User: What chemical problem does this site on the flagellum biosynthesis repressor protein from Rhodospirillales pose for a 63-residue minibinder?

Target: MPLKLRLKAGEHLVVNGALIKAETSATLVLMNHARFMRDRQIMRPEEADSPARRIYFSVQNTYLAAEDERPAMLALQRDLVRDFHDATRNAAIREKLDELNRHIDEEDYYPALQLARDVITYEDIVLGRGPASAEQIPAGGEMTD

Starting binder: MRRRFFRRLRLMHRRLRKALERIRKKSEEEGFSEDEFFKAWYRIFKMKEDEILKALWEYFFGQ

Reply: The site is largely helical and mixes hydrophobic side chains with acidic and basic ones. The binder's two helices have to cover the greasy surface while leaving nearby charges with partners or access to water. Every structure and binding outcome here is computed, with no measured affinity behind it.

User: Does the binder edit L9H make the predicted association less stable?

Reply: Yes, much less stable. L9, in the binder's first helix, rests against target L76, and with histidine the prediction finds no reliable bound arrangement. A polar ring is probably a poor replacement for leucine against a hydrophobic neighbour. The starting design remains the running best.

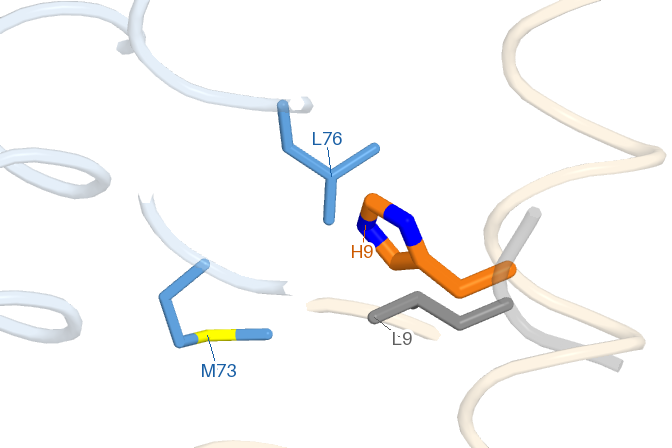
L9H overlaid on the earlier pose near target M73 and L76, with the old side chain gray, the new one orange and target residues blue. Dashes in these pictures mark polar contacts in a single prediction; only those that persist from model to model count as bonds in the text.

User: Relative to the running best, would H13Q with F61E be expected to raise or lower binding?

Reply: Lower it sharply, most likely, and the pair is dropped. Binder H13 lies against target L76 and hydrogen-bonds to D79, while F61, at the end of the second helix, nestles among target H12, L19, I42 and L64. The variant has no dependable pose. Putting a charge into that mostly hydrophobic cluster looks costly, but either edit could be responsible.

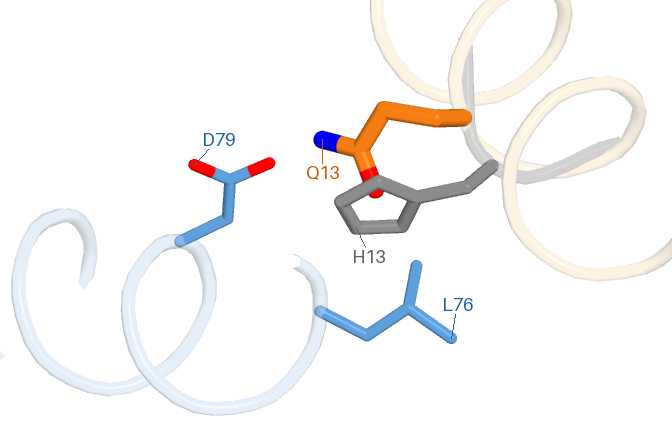
H13Q overlaid on the earlier pose, beside target L76 and D79.

User: Do R17L, E49Y and F61W together leave predicted binding intact?

Reply: No, they impair it severely, leaving no credible docking, so none is kept. Binder R17 forms a salt bridge with target D83, which leucine cannot do. Binder E49 only grazes target R54, and tryptophan may be too large for the space F61 occupies. The three effects cannot be separated.

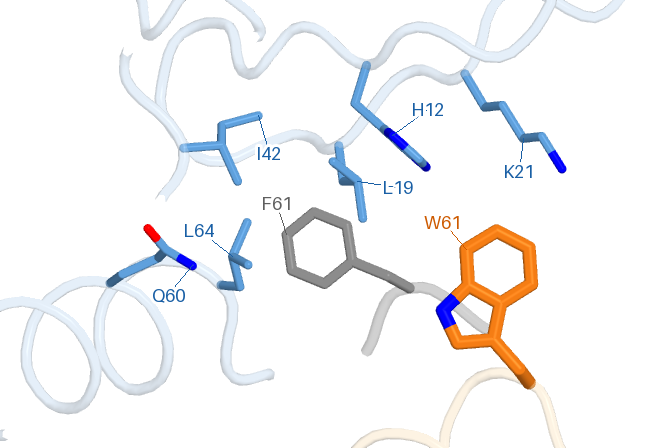
F61W overlaid on the earlier pose, among target H12, L19, I42 and L64.

User: Is predicted binding lower or higher after L9W?

Reply: Far lower, and leucine stays. The model cannot place this variant with any certainty. Tryptophan is hydrophobic enough to suit target L76, so polarity alone seems not to explain the histidine result. Both rings may simply be the wrong shape here.

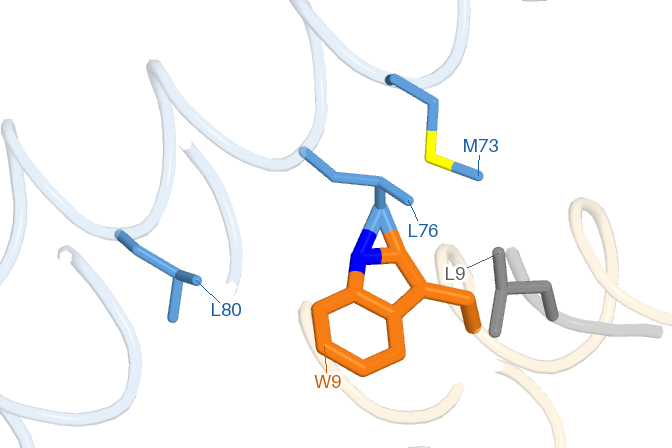
L9W with target M73, L76 and L80.

User: Do Y42M and F45T make the modelled association less stable?

Reply: No, it becomes much more stable, and this is the new running best. In the second helix, binder Y42 lies against target D49, S50, L127 and R129, whereas methionine settles on S50, P51 and L127. Binder F45 covers target S50, P51 and R54, and threonine instead hydrogen-bonds to R54.

Binder E34 and D35 also reach target V126, though K46 loses its salt bridge to target D49. Removing two bulky rings may let the helix seat better, but neither edit can claim the gain alone.

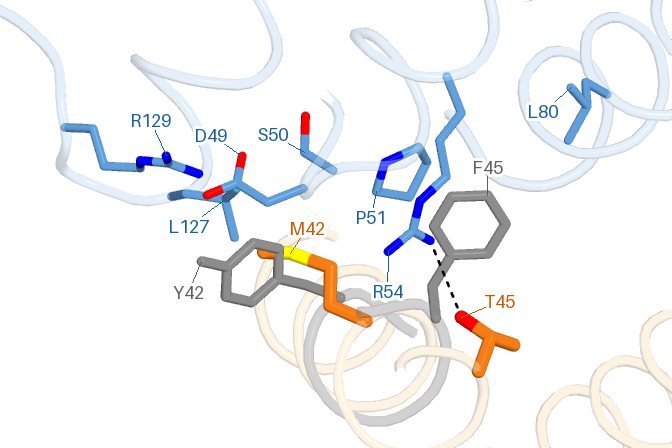
Y42M and F45T near target S50, P51, R54 and L127.

User: Would E21R be expected to raise or lower binding?

Reply: Raise it, most likely, and it is carried forward. Neither side chain at this first-helix position holds a lasting contact with the target, but nearby binder R24 gains a salt bridge to target D86. The charge reversal may suit the acidic stretch of target D79, D83 and D86, or free R24 from pairing within its own helix.

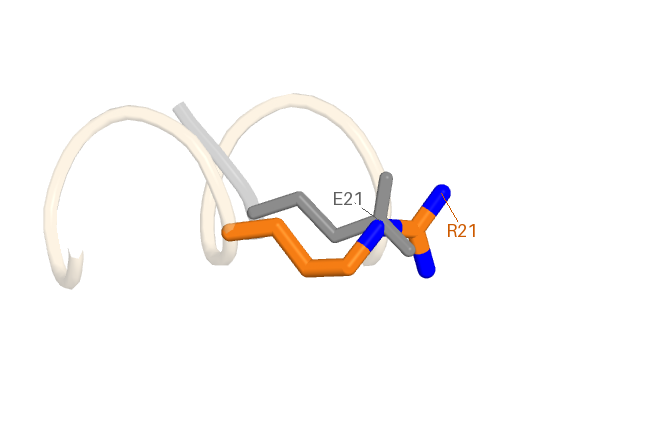
E21R, with no target residue close enough to draw.

User: Does R2F leave binding intact in the prediction?

Reply: No, it impairs binding, so arginine stays. Binder R2 forms salt bridges with target D68 and E69. Phenylalanine leans on E69 and M73 instead, while binder F6 loses touch with E69 and the R24 bridge to target D86 disappears. The new packing apparently cannot repay the lost charge pairing.

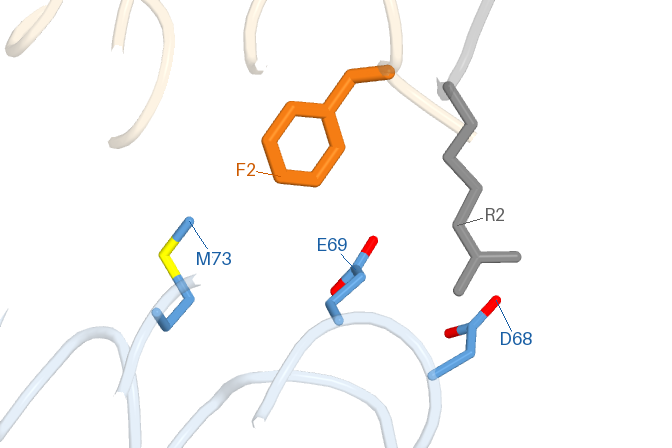
R2F with target D68, E69 and M73.

User: Is computed binding lower or higher after R4E?

Reply: Neither; it is essentially the same, and the running best is unchanged. Binder position 4 has no persistent target contact with either charge. The R24 bridge to target D86 and the F61 contact with target L64 both drop out, which cautions against crediting that bridge alone for the E21R gain.

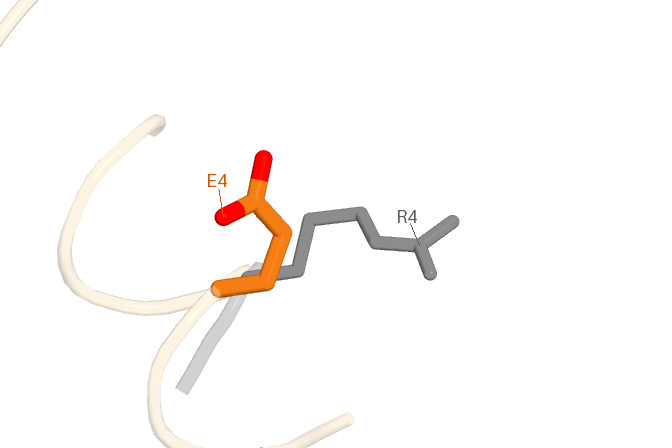
R4E, with no target residue within drawing range.

User: Do K39R and M42Q make the predicted association less stable?

Reply: Yes, it becomes less stable, and both are set aside. Binder position 39 touches target L127 as either lysine or arginine. Glutamine at 42 keeps S50 and P51 and adds hydrogen bonds to target R129 and the D49 backbone, but gives up methionine's contact with L127. Binder T45 also loses its bond to target R54, and R2 its bridge to E69. Hydrogen bonds that compete with water may be worth less than the packing they replace, though K39R could contribute.

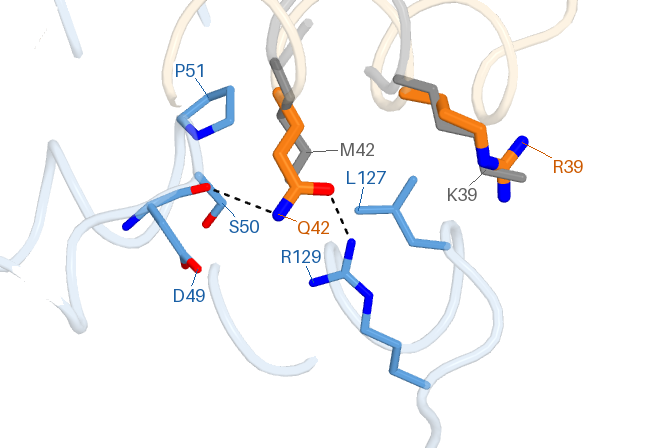
M42Q and K39R near target D49, S50, P51, L127 and R129.

User: Would R17K with F38V be expected to raise or lower binding?

Reply: Lower it a great deal, most likely, so neither is adopted. Binder R17 here bridges both target D79 and D83, while lysine holds only D79. Binder F38 sits against target F84, E123 and V126, and valine touches P51 and L127 instead. A narrower charged group and an underfilled hydrophobic patch are both plausible costs, and a new bridge from binder E49 to target R54 does not offset them.

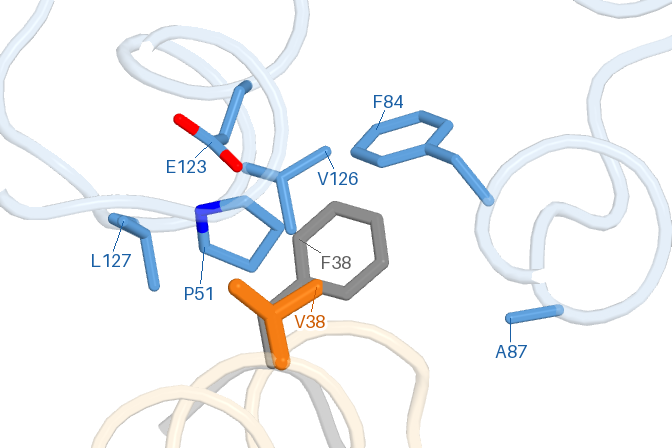
F38V among target P51, F84, E123, V126 and L127.

User: Do E34L, F38L and W41R leave modelled binding intact?

Reply: Yes, and they improve it, giving a new running best. All three sit in the second helix. Binder E34 hydrogen-bonds to target T88, Y122 and the R89 backbone, whereas leucine makes nonpolar contact with A87, T88, Y122 and V126. L38 meets target P51 and L127 as valine does, but also keeps F84.

Binder W41 spreads over target P51, D83, F84 and A87. Arginine retains P51 and forms a salt bridge with D83, despite the like charge of target R54 nearby. Binder R17 releases D83, and E49 pairs with R54. The charges may be better matched this way, but the gain belongs to the set.

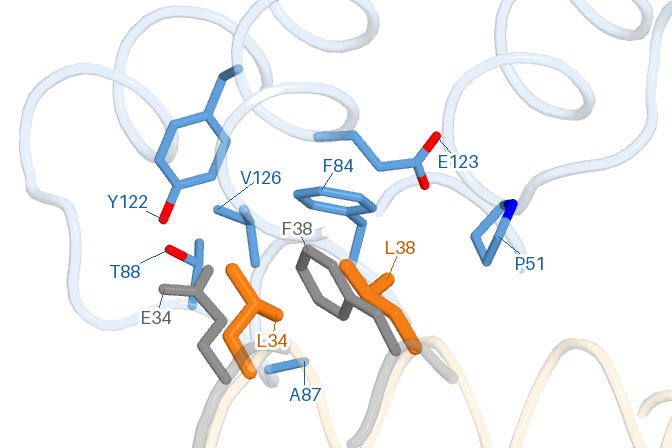
E34L and F38L with target P51, F84, A87, T88, Y122 and V126.

User: Is predicted binding lower or higher after R4E with L9Y?

Reply: Much lower, with no trustworthy pose, and the pair is discarded. R4E alone makes little difference in an earlier design, so suspicion falls on tyrosine. Binder L9 now only brushes target A72 and M73, so its contacts do not explain such a loss. Still, every ring tried here fares badly, which suggests a constraint of shape or of the binder's own packing.

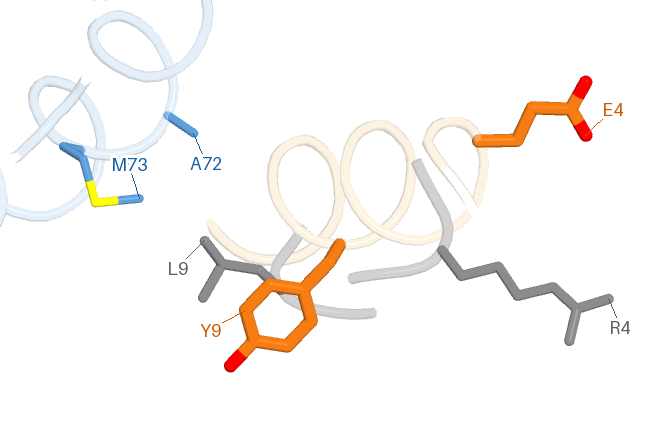
L9Y and R4E overlaid on the earlier pose, with target A72 and M73.

User: Do M12E and H13Q make the computed association less stable?

Reply: Yes, far less stable, and no convincing complex emerges, so the running best stands. Binder M12 has no regular target contact, while H13 fits against target A75 and L76 and hydrogen-bonds to D79. Glutamine can form hydrogen bonds but may not reproduce the ring's fit. An added acid near target D79 could also hurt.

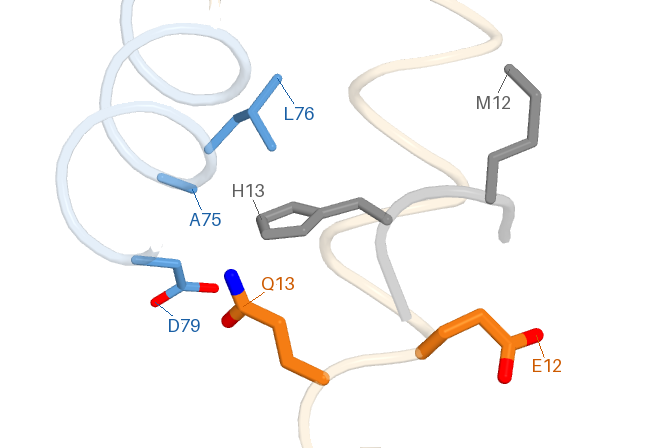
H13Q and M12E overlaid on the earlier pose, with target A75, L76 and D79.

User: Would L20Y, L53Y and F60L be expected to raise or lower binding?

Reply: Lower it substantially, most likely, and none is retained. Binder L20 skims target L80 and D83, and tyrosine makes firmer contact with L80. At binder position 53, tyrosine keeps target F57 and meets R54 but loses P45 and A48. Leucine at 60 keeps target N61 and L64 but loses A65 and M73. Poorer coverage along the second helix is a reasonable explanation, though no edit is isolated.

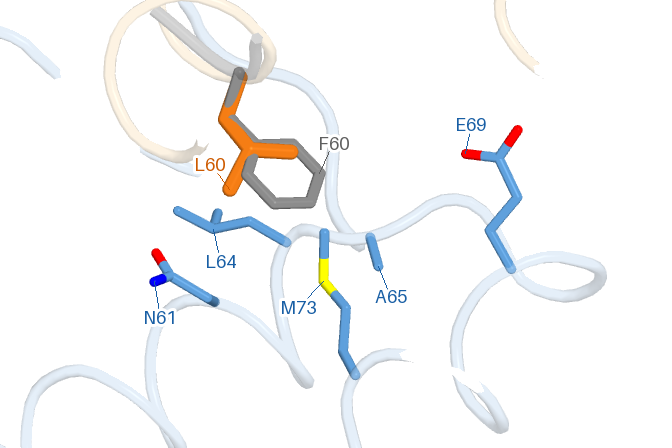
F60L with target N61, L64, A65 and M73.

User: Do H13K and R41Q leave predicted binding intact?

Reply: No, they impair it badly, and with the pose unresolved, both are rejected. Lysine could in principle pair with target D79, but lacks the flat ring that binder H13 lays against A75 and L76. Glutamine at binder position 41 cannot keep the salt bridge to target D83. Either loss might matter.

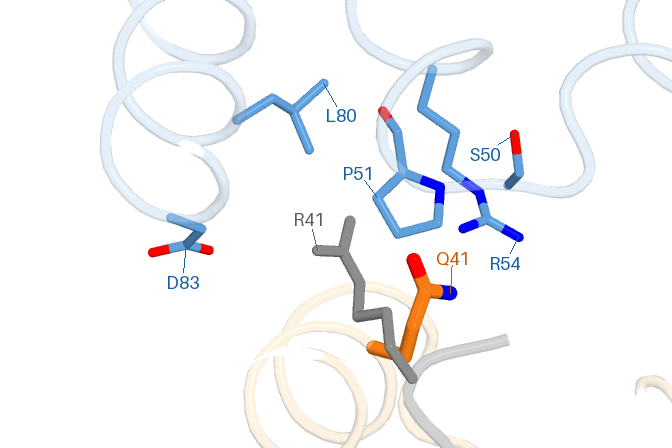
R41Q overlaid near target P51, R54 and D83.

User: Is modelled binding lower or higher after L34E?

Reply: Neither; it is about the same, and L34 stays. Glutamate gives up target A87, keeps T88, Y122 and V126, and restores the hydrogen bonds to T88, Y122 and the R89 backbone. Polar and nonpolar solutions seem comparable here, so the earlier three-edit gain probably comes from F38L, W41R or both.

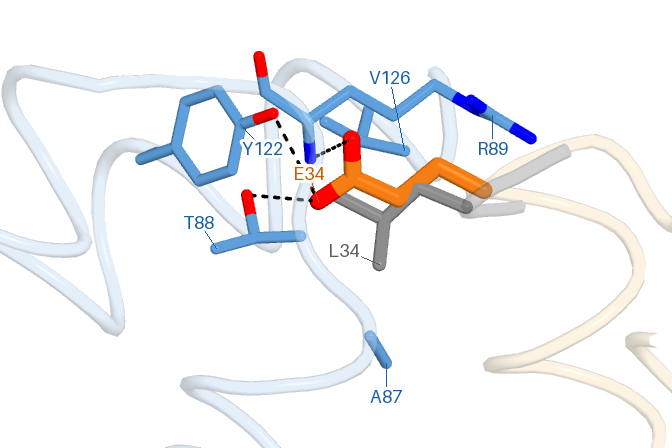
L34E with target A87, T88, R89, Y122 and V126.

User: Do H13F, R41W and L56I make the predicted association less stable?

Reply: Yes, much less stable, with no settled binding geometry, so nothing is carried forward. Phenylalanine keeps a ring at binder position 13 but cannot hydrogen-bond to target D79. Tryptophan at 41 forfeits the D83 salt bridge, though earlier designs accommodate it. Isoleucine changes the branching where binder L56 meets target N61 and M73. H13 is again replaced in a poor variant, but never by itself.

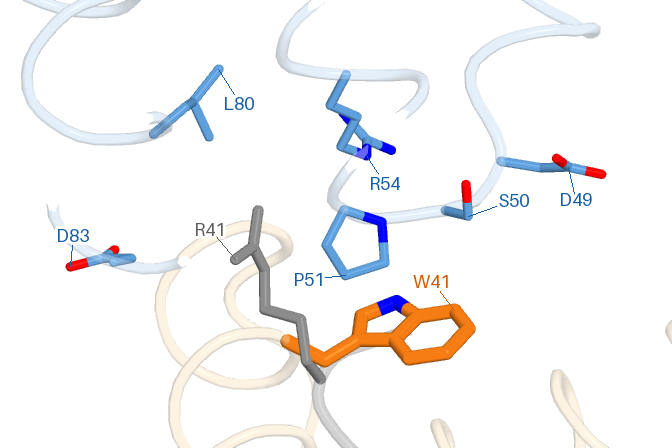
R41W near target P51, R54 and D83.

User: Would F61E be expected to raise or lower binding?

Reply: Lower it drastically, most likely, and phenylalanine stays. Binder F61 packs among target H12, L19, I42 and L64, and glutamate leaves no reliable pose. This edit is damaging on its own, probably because it removes that packing and offers a charge to largely nonpolar neighbours.

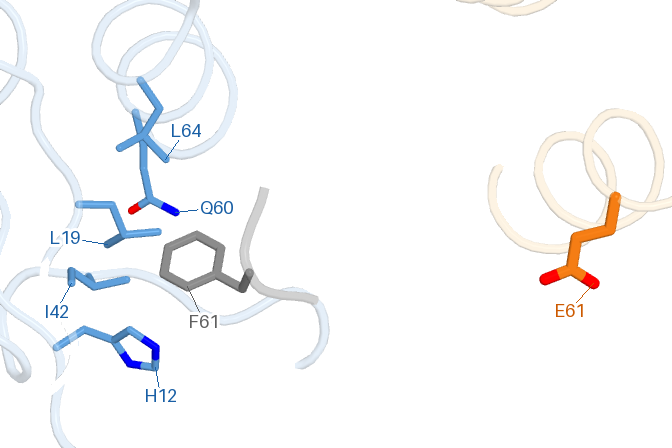
F61E overlaid on the earlier pose, among target H12, L19, I42 and L64.

User: Which design is best overall, and what does this target want from a binder?

Reply: The best carries E21R, E34L, F38L, W41R, Y42M and F45T. It is predicted to bind far better than the start, with a confidently modelled interface.

Final binder: MRRRFFRRLRLMHRRLRKALRRIRKKSEEEGFSLDEFLKARMRITKMKEDEILKALWEYFFGQ

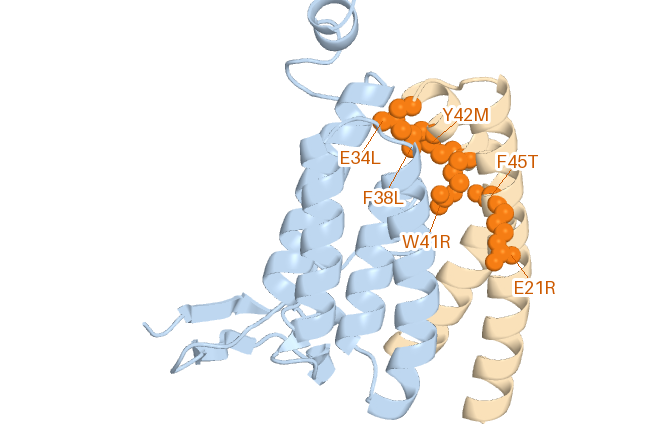
The whole final complex, with the target pale blue, the binder pale orange and the changed side chains as orange spheres.

The predictions favor a hydrophobic end to the second helix, with binder F61 against target L19, I42 and L64, supported by binder L53, L56, W57 and F60. Around target P51, F84 and L127, they favor medium-sized nonpolar side chains, binder L38 and M42, alongside a small T45, although these are tested only in combinations.

For the target's acids, they favor binder R2 at D68 and E69, H13 and R17 at D79, and R41 at D83, with R21 helping indirectly. Binder position 34 accepts leucine or glutamate, and position 4 either charge. The changes to avoid are rings at binder position 9, an acid at 61 and loss of the positive charge at 2. Replacing H13 also looks risky, though that evidence comes only from combined edits.